Interviewer: Our target, the small subunit of exodeoxyribonuclease 7 from Neisseriaceae, has a lone tyrosine, sitting toward one end of a helical binding site. The binder is a 94-residue miniprotein.

Target: MTFEQALARLEIIAQSMQSQQPLDEALAAYTEGCELVKFCQTKLAEMEQKLQVLDNQKLKELNLDNE

Starting binder: MSERERELRKLRALIERARRALKVAVKAMEEIVESSSSSSSSSSERRIVESVVSKMNYVDRAMEEAEDNPRVVITIARIILEAQLLLLLFLALL

This is the structural model for those sequences.
Amino acid sequence: MTFEQALARLEIIAQSMQSQQPLDEALAAYTEGCELVKFCQTKLAEMEQKLQVLDNQKLKELNLDNE
Amino acid sequence: MSERERELRKLRALIERARRALKVAVKAMEEIVESSSSSSSSSSERRIVESVVSKMNYVDRAMEEAEDNPRVVITIARIILEAQLLLLLFLALL
Repeated sequence: MTFEQALARLEIIAQSMQSQQPLDEALAAYTEGCELVKFCQTKLAEMEQKLQVLDNQKLKELNLDNE
Repeated sequence: MSERERELRKLRALIERARRALKVAVKAMEEIVESSSSSSSSSSERRIVESVVSKMNYVDRAMEEAEDNPRVVITIARIILEAQLLLLLFLALL
């Protein structure tokens, strides 16, 4: 599952929760939605970590120039 | 075009779509709360709406400043996900 797919699923879940639902279906939709948010947060953390590695490499290059 | 730039542009486009959907949802949430605001029974829903509105105002301003700054774009994405969680909670309370 990709980040884009997770966001699209969240939109569908939120739309379905705006309609009248049996309690067990509403709880399942809320649970899946929360799981998708956690998945997306994990994906964002991975992207941020990747950017920190690239920033560290750039700082190493700048330090060499200053030396 | 670098992989970093391609991923950032894709993330920015996804964030913009999510922002538009949330703004529509926020207006609906405000209308629901306003129609019941003369009653004291909806204080939790009102707090959720206020939090989402605050987050969306921040997102709107930050999107204007984001340009190609990946740290700002990722921060906006995090706030959008927090707002999505609050929207799910609001809908579960109805």

How do they meet?

Designer: The binder's first and third helices lie against the target, with nonpolar contacts running from the target's Tyr30 to its Leu54 and salt bridges alongside. All structures and effects here are computed, not measured. Each variant is compared with the reference, the best design so far.

Interviewer: The first variant changes the binder's Arg17 to Glu and Leu91 to Lys. Arg17 pairs with the target's Glu11, while Leu91 rests against its Ala14, Met17 and Gln18.

Designer: The pair is predicted to diminish binding, and no reliable complex emerges. Glu17 might repel Glu11, and Lys91 brings charge to a largely nonpolar patch. Either could be responsible.

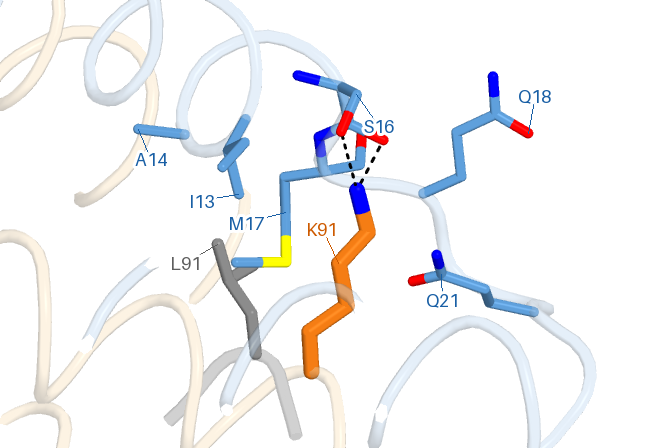
Leu91 to Lys near the target's Ala14, Met17 and Gln18, with the old side chain gray, the new one orange and target residues blue. Only one of the repeated predictions is pictured each time, with dashes for its possible hydrogen bonds; the discussion ignores those that don't recur across predictions.

Interviewer: What about Ile74 to Leu? In the third helix, it contacts the target's Met47, Glu48 and Leu51.

Designer: Even this conservative mutation is predicted to diminish binding, leaving the placement uncertain. Both residues are equally large, so isoleucine's branching near the backbone probably fits better.

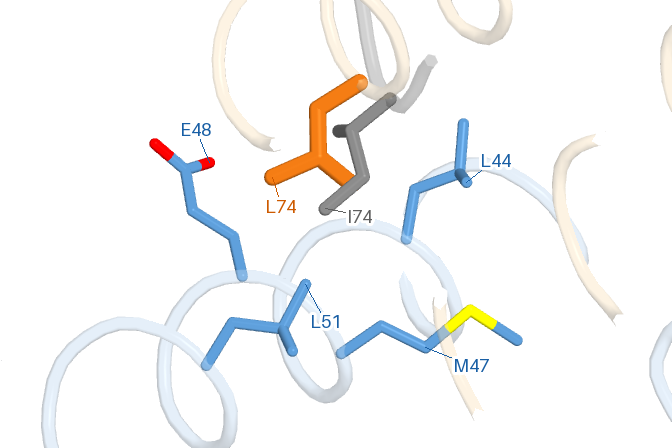
Ile74 to Leu beside the target's Leu44, Met47, Glu48 and Leu51.

Interviewer: Next come Leu81 to Arg and Leu88 to Met. Leu81 lies against the target's Cys40, Gln41 and Leu44, and Leu88 against its Ala14, Tyr30 and Gly33.

Designer: Together they are predicted to diminish binding sharply, with no trustworthy arrangement. Burying arginine's charge mid-interface is a likely cost, though the methionine may contribute.

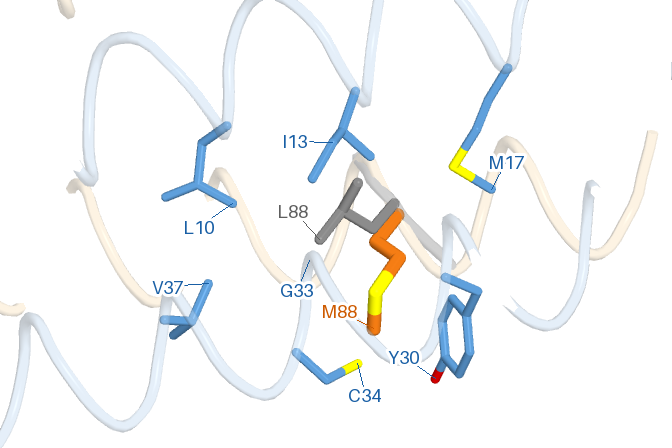
Leu88 to Met, overlaid on the reference's pose, near the target's Met17, Tyr30 and Gly33.

Interviewer: And Leu14 to Phe with Arg78 to Ile? Leu14, in the first helix, touches the target's Phe3, Glu4 and Leu7. Arg78 forms a salt bridge with its Glu48.

Designer: This variant is predicted to diminish binding greatly, and its position is unresolved. The ring may crowd its neighbors, and isoleucine cannot replace the charge pairing.

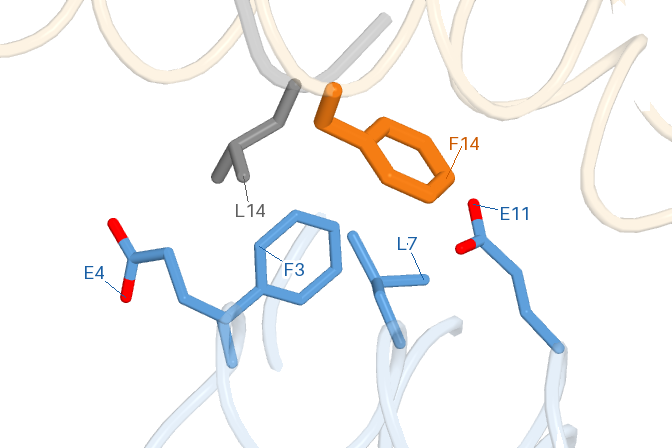
Leu14 to Phe among the target's Phe3, Glu4, Leu7 and Glu11.

Interviewer: The binder's Glu3 and Glu7 both form salt bridges with the target's Lys50. What happens with Glu3 to Trp and Glu7 to Asp?

Designer: Predicted binding is essentially unchanged, so the reference stays. Trp3 leans on the target's Leu51, while the shorter Asp7 keeps no lasting contact. Either the bridges matter little or the tryptophan compensates.

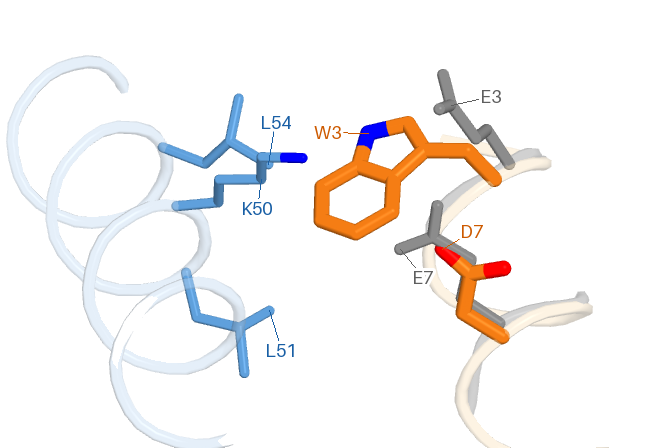
Glu3 to Trp and Glu7 to Asp near the target's Lys50, Leu51 and Leu54.

Interviewer: Back at the target's Phe3, Glu4 and Leu7, what does Leu14 to His do alone?

Designer: It is predicted to diminish binding, without a dependable pose. As with phenylalanine, a flat ring may fit poorly where leucine sits, and this one is also polar.

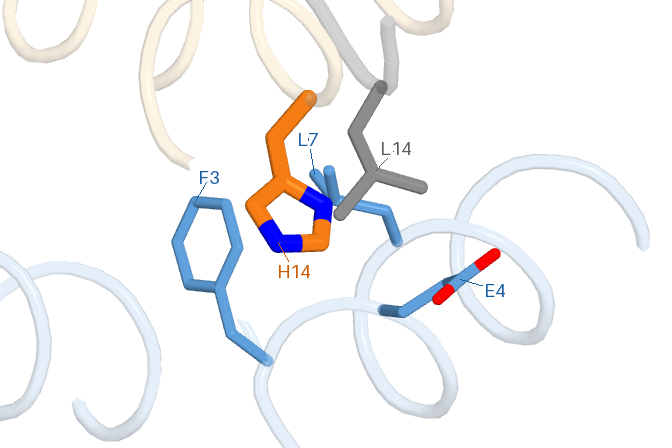
Leu14 to His facing the target's Phe3, Glu4 and Leu7.

Interviewer: The binder's Leu85 only grazes the target's Cys34. How does Leu85 to Tyr fare?

Designer: Tyrosine is predicted to diminish binding, and the binder finds no clear placement. So light a contact explains little, but the long side chain may lack room.

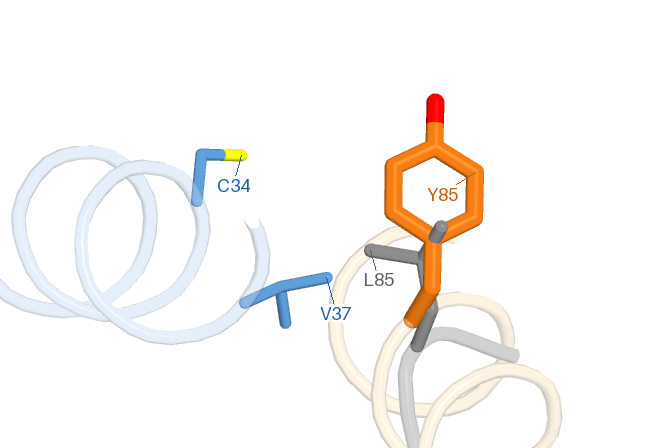
Leu85 to Tyr beside the target's Cys34 and Val37.

Interviewer: Now Leu11 to Ala with Ile74 to Gln. Leu11 meets the target's Phe3 and Leu44, and Ile74 its Met47, Glu48 and Leu51.

Designer: The combination is predicted to diminish binding and gives no convincing complex. Alanine may leave a cavity, while glutamine loses isoleucine's shape and nonpolar surface.

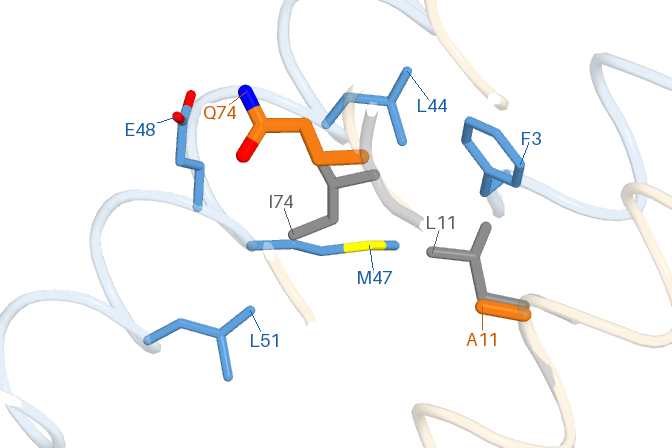
Leu11 to Ala and Ile74 to Gln, overlaid on the reference's pose, near the target's Phe3, Leu44, Met47 and Leu51.

Interviewer: What of Lys10 to Arg with Leu88 to Val? Lys10 brushes the target's Glu4, and Leu88 sits against its Ala14, Tyr30 and Gly33.

Designer: These too are predicted to diminish binding, with the pose in doubt. Arginine preserves the charge, so I suspect valine, which is shorter than leucine and less comfortable in a helix.

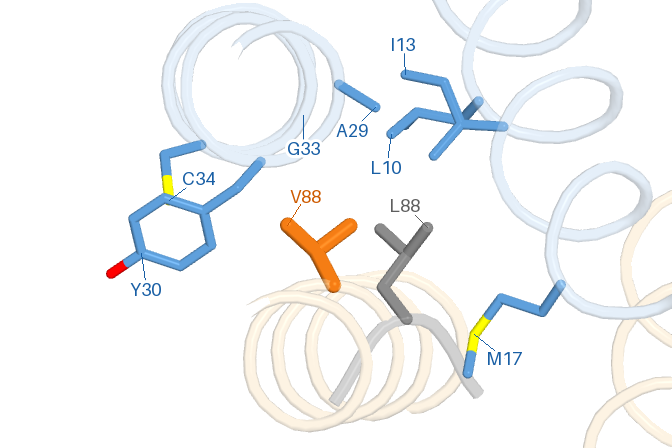
Leu88 to Val near the target's Ile13, Met17, Tyr30 and Gly33.

Interviewer: Then Ala77 to Pro and Leu91 to Arg. Ala77 touches the target's Leu44, and Leu91 its Ala14, Met17 and Gln18.

Designer: They are predicted to diminish binding severely, and no credible arrangement appears. Proline lacks the backbone hydrogen a helix needs and may kink the third helix. Position 91 also gains a charge again.

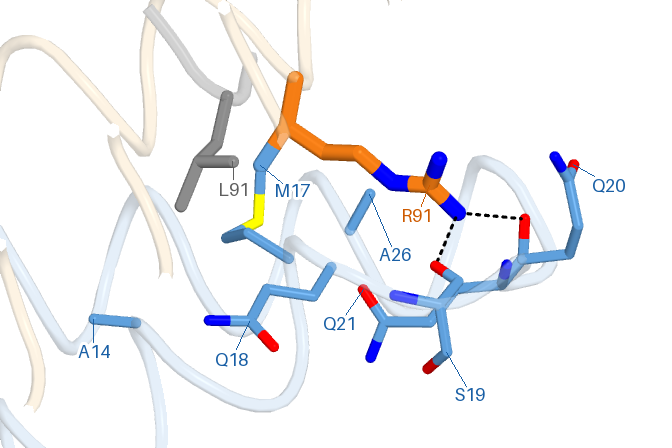
Leu91 to Arg near the target's Ala14, Met17 and Gln18.

Interviewer: Ala25, in the binder's first helix, has no consistent contact with the target. What about Ala25 to Arg?

Designer: This mutation is predicted to boost binding, and it becomes the reference. Arg25 reaches the target's Ala14, hydrogen bonds to Gln18 and pairs with Glu11, probably extending the interface. Elsewhere, the binder's Leu89 gains contact with Tyr30, while Glu7 loses Lys50, Leu14 loses Leu7 and Ile74 loses Leu51.

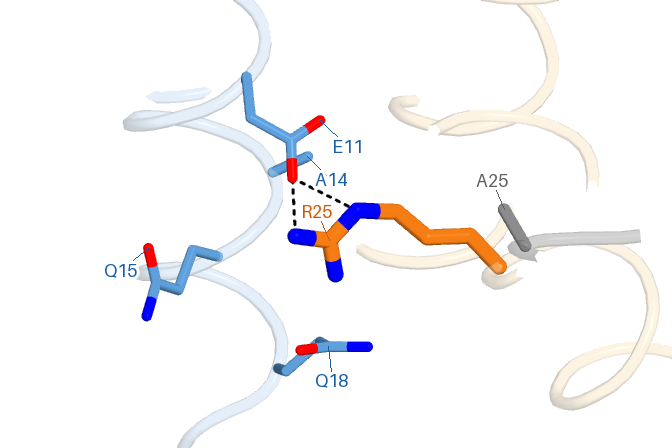
Ala25 to Arg beside the target's Glu11, Ala14, Gln15 and Gln18.

Interviewer: With Arg25 carried forward, what does Leu89 to Ala do, given that contact with the target's Tyr30?

Designer: It leaves predicted binding about level, and the reference stands. Ala89 only skims the ring, suggesting that the leucine's contact adds little.

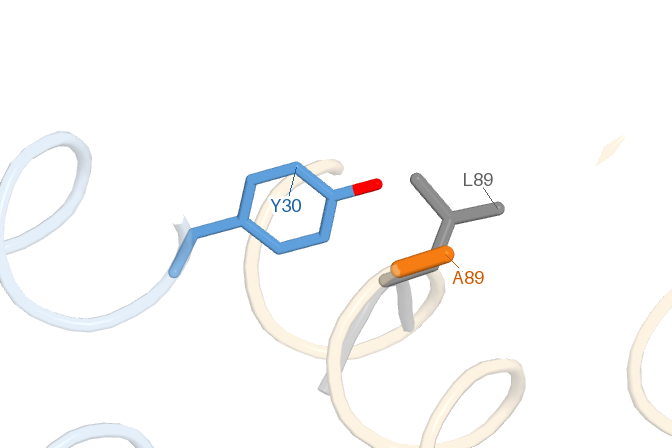
Leu89 to Ala next to the target's Tyr30.

Interviewer: Next are Glu7 to Met and Ala77 to Met. Glu7 now lacks a regular partner, and Ala77 touches the target's Leu44.

Designer: The pair is predicted to boost binding, so both join the reference. Met7 settles against the target's Met47, Lys50 and Leu51, and Met77 against its Phe3, Leu7 and Leu44. The binder's Leu14 regains Leu7, while Leu11 loses Leu44. Flexible nonpolar chains plausibly fill spare room, though their shares cannot be separated.

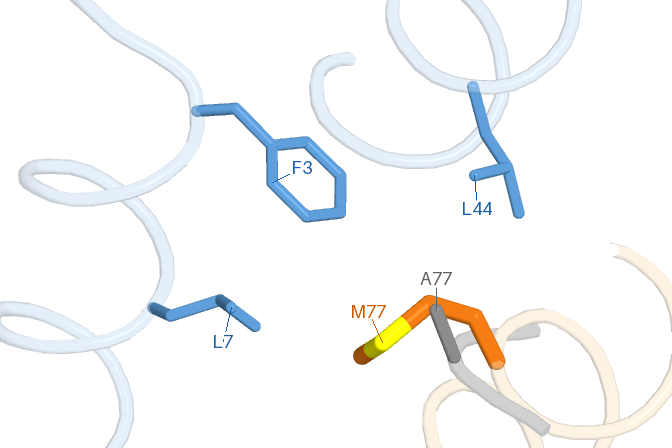
Ala77 to Met among the target's Phe3, Leu7 and Leu44.

Interviewer: And Ala21 to Ile with Leu85 to His? Ala21 is just within reach of the target's Glu11, and Leu85 now lies against its Cys34 and Val37.

Designer: This variant is predicted to boost binding and takes over as the reference. Ile21 rests on Glu11, and His85 keeps Val37. The binder's Arg25 trades its salt bridge and its bond to Gln18 for a hydrogen bond to Glu11's backbone. Leu91 picks up Gln18, and Leu88 loses Ala14. Isoleucine may add useful surface, and histidine may fit where the larger tyrosine seems not to, but neither is tested alone.

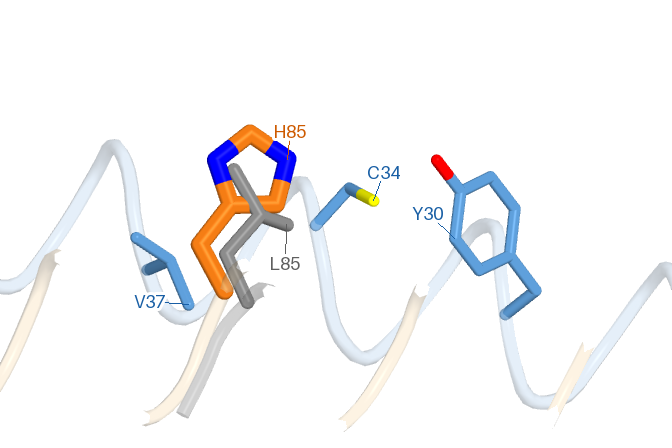
Leu85 to His near the target's Tyr30, Cys34 and Val37.

Interviewer: What about Leu91 to Asn and Ala92 to Leu? Leu91 contacts the target's Ala14, Met17 and Gln18, and Ala92 its Tyr30.

Designer: Predicted binding hardly moves, so neither is kept. Asn91 hydrogen bonds to Ala14's backbone and touches Met17, while Leu92 spreads over Ala26, Leu27 and Tyr30. The binder's Gln84 and Leu88 gain the target's Leu10 and Arg25 gains Gln15, but Arg4 loses Leu54 and Asp55. Gains and losses may cancel.

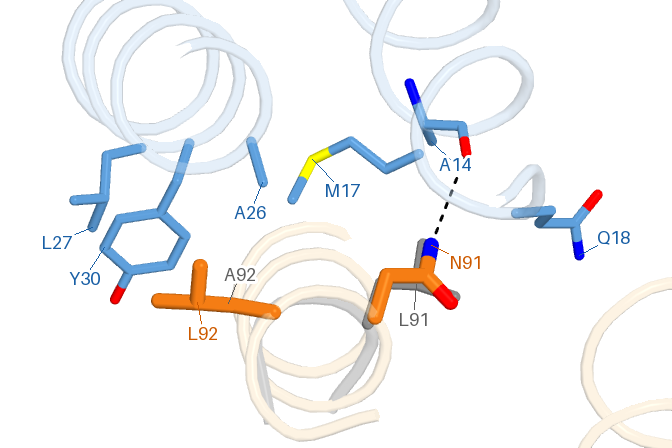
Leu91 to Asn and Ala92 to Leu near the target's Ala14, Met17, Leu27 and Tyr30.

Interviewer: The binder's Pro70 makes only glancing contact with the target's Leu51 and Asp55. How does Pro70 to Ser do?

Designer: Serine is predicted to diminish binding substantially, and the pose becomes unreliable. The contacts don't account for that. Proline's rigidity may help set the start of the third helix.

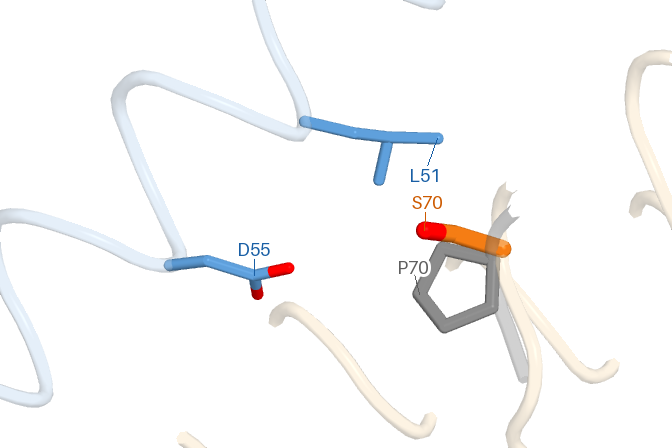
Pro70 to Ser, overlaid on the reference's pose, near the target's Leu51 and Asp55.

Interviewer: And Arg25 to Asn with Leu89 to Ala? Arg25 bonds to the backbone of the target's Glu11, and Leu89 touches its Tyr30.

Designer: Binding is predicted to stay much the same, so the reference holds. Asn25 hydrogen bonds to Gln18 instead, and Ala89 again skims Tyr30. Position 25 may need polar contact more than positive charge.

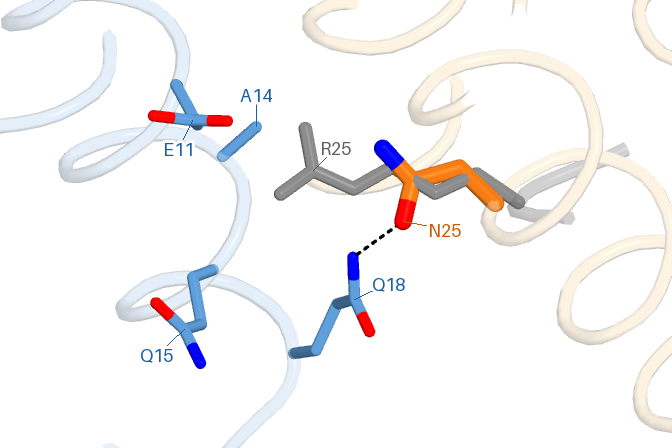
Arg25 to Asn near the target's Glu11, Ala14, Gln15 and Gln18.

Interviewer: Which design comes out best overall?

Designer: The one carrying Glu7 to Met, Ala21 to Ile, Ala25 to Arg, Ala77 to Met and Leu85 to His. Together these are predicted to boost binding greatly over the start, with a confidently modelled interface.

Final binder: MSERERMLRKLRALIERARRILKVRVKAMEEIVESSSSSSSSSSERRIVESVVSKMNYVDRAMEEAEDNPRVVITIMRIILEAQHLLLLFLALL

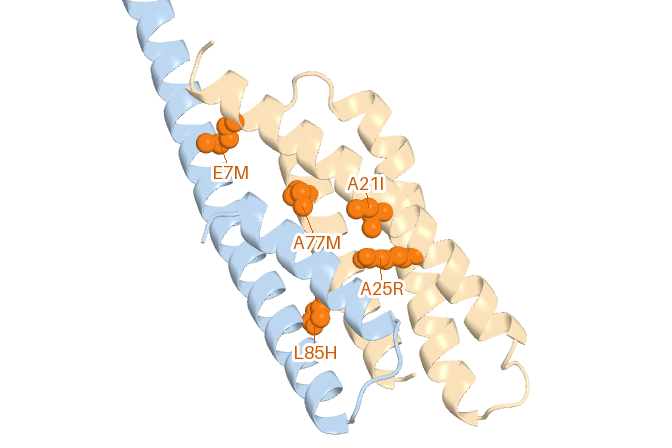
The final complex, with the target pale blue, the binder pale orange and side chains that differ from the start as orange spheres.

Interviewer: So what does this target want from a binder?

Designer: The predictions favor a closely fitted nonpolar core over the target's Phe3, Leu7, Leu44, Met47 and Leu51. On the binder, that means Leu14, Ile74 and the paired Met7 and Met77, flanked by Leu11, Leu81 and Leu88, with Pro70 retained. Ile21 and His85 are favored together.

At the edge, they favor a hydrogen-bonding side chain at 25, near the target's Glu11 and Gln18. The binder's Arg4, Lys10, Arg17 and Arg78 complement the target's Asp55, Glu4, Glu11 and Glu48, though none is tested alone. Position 89 tolerates a smaller residue.

They argue against rings at 14, tyrosine at 85, reshaping Ile74 and replacing Pro70 with serine. Less certainly, since these come in paired mutations, they disfavor proline at 77, positive charge at 81 or 91, and shorter side chains at 11 or 88.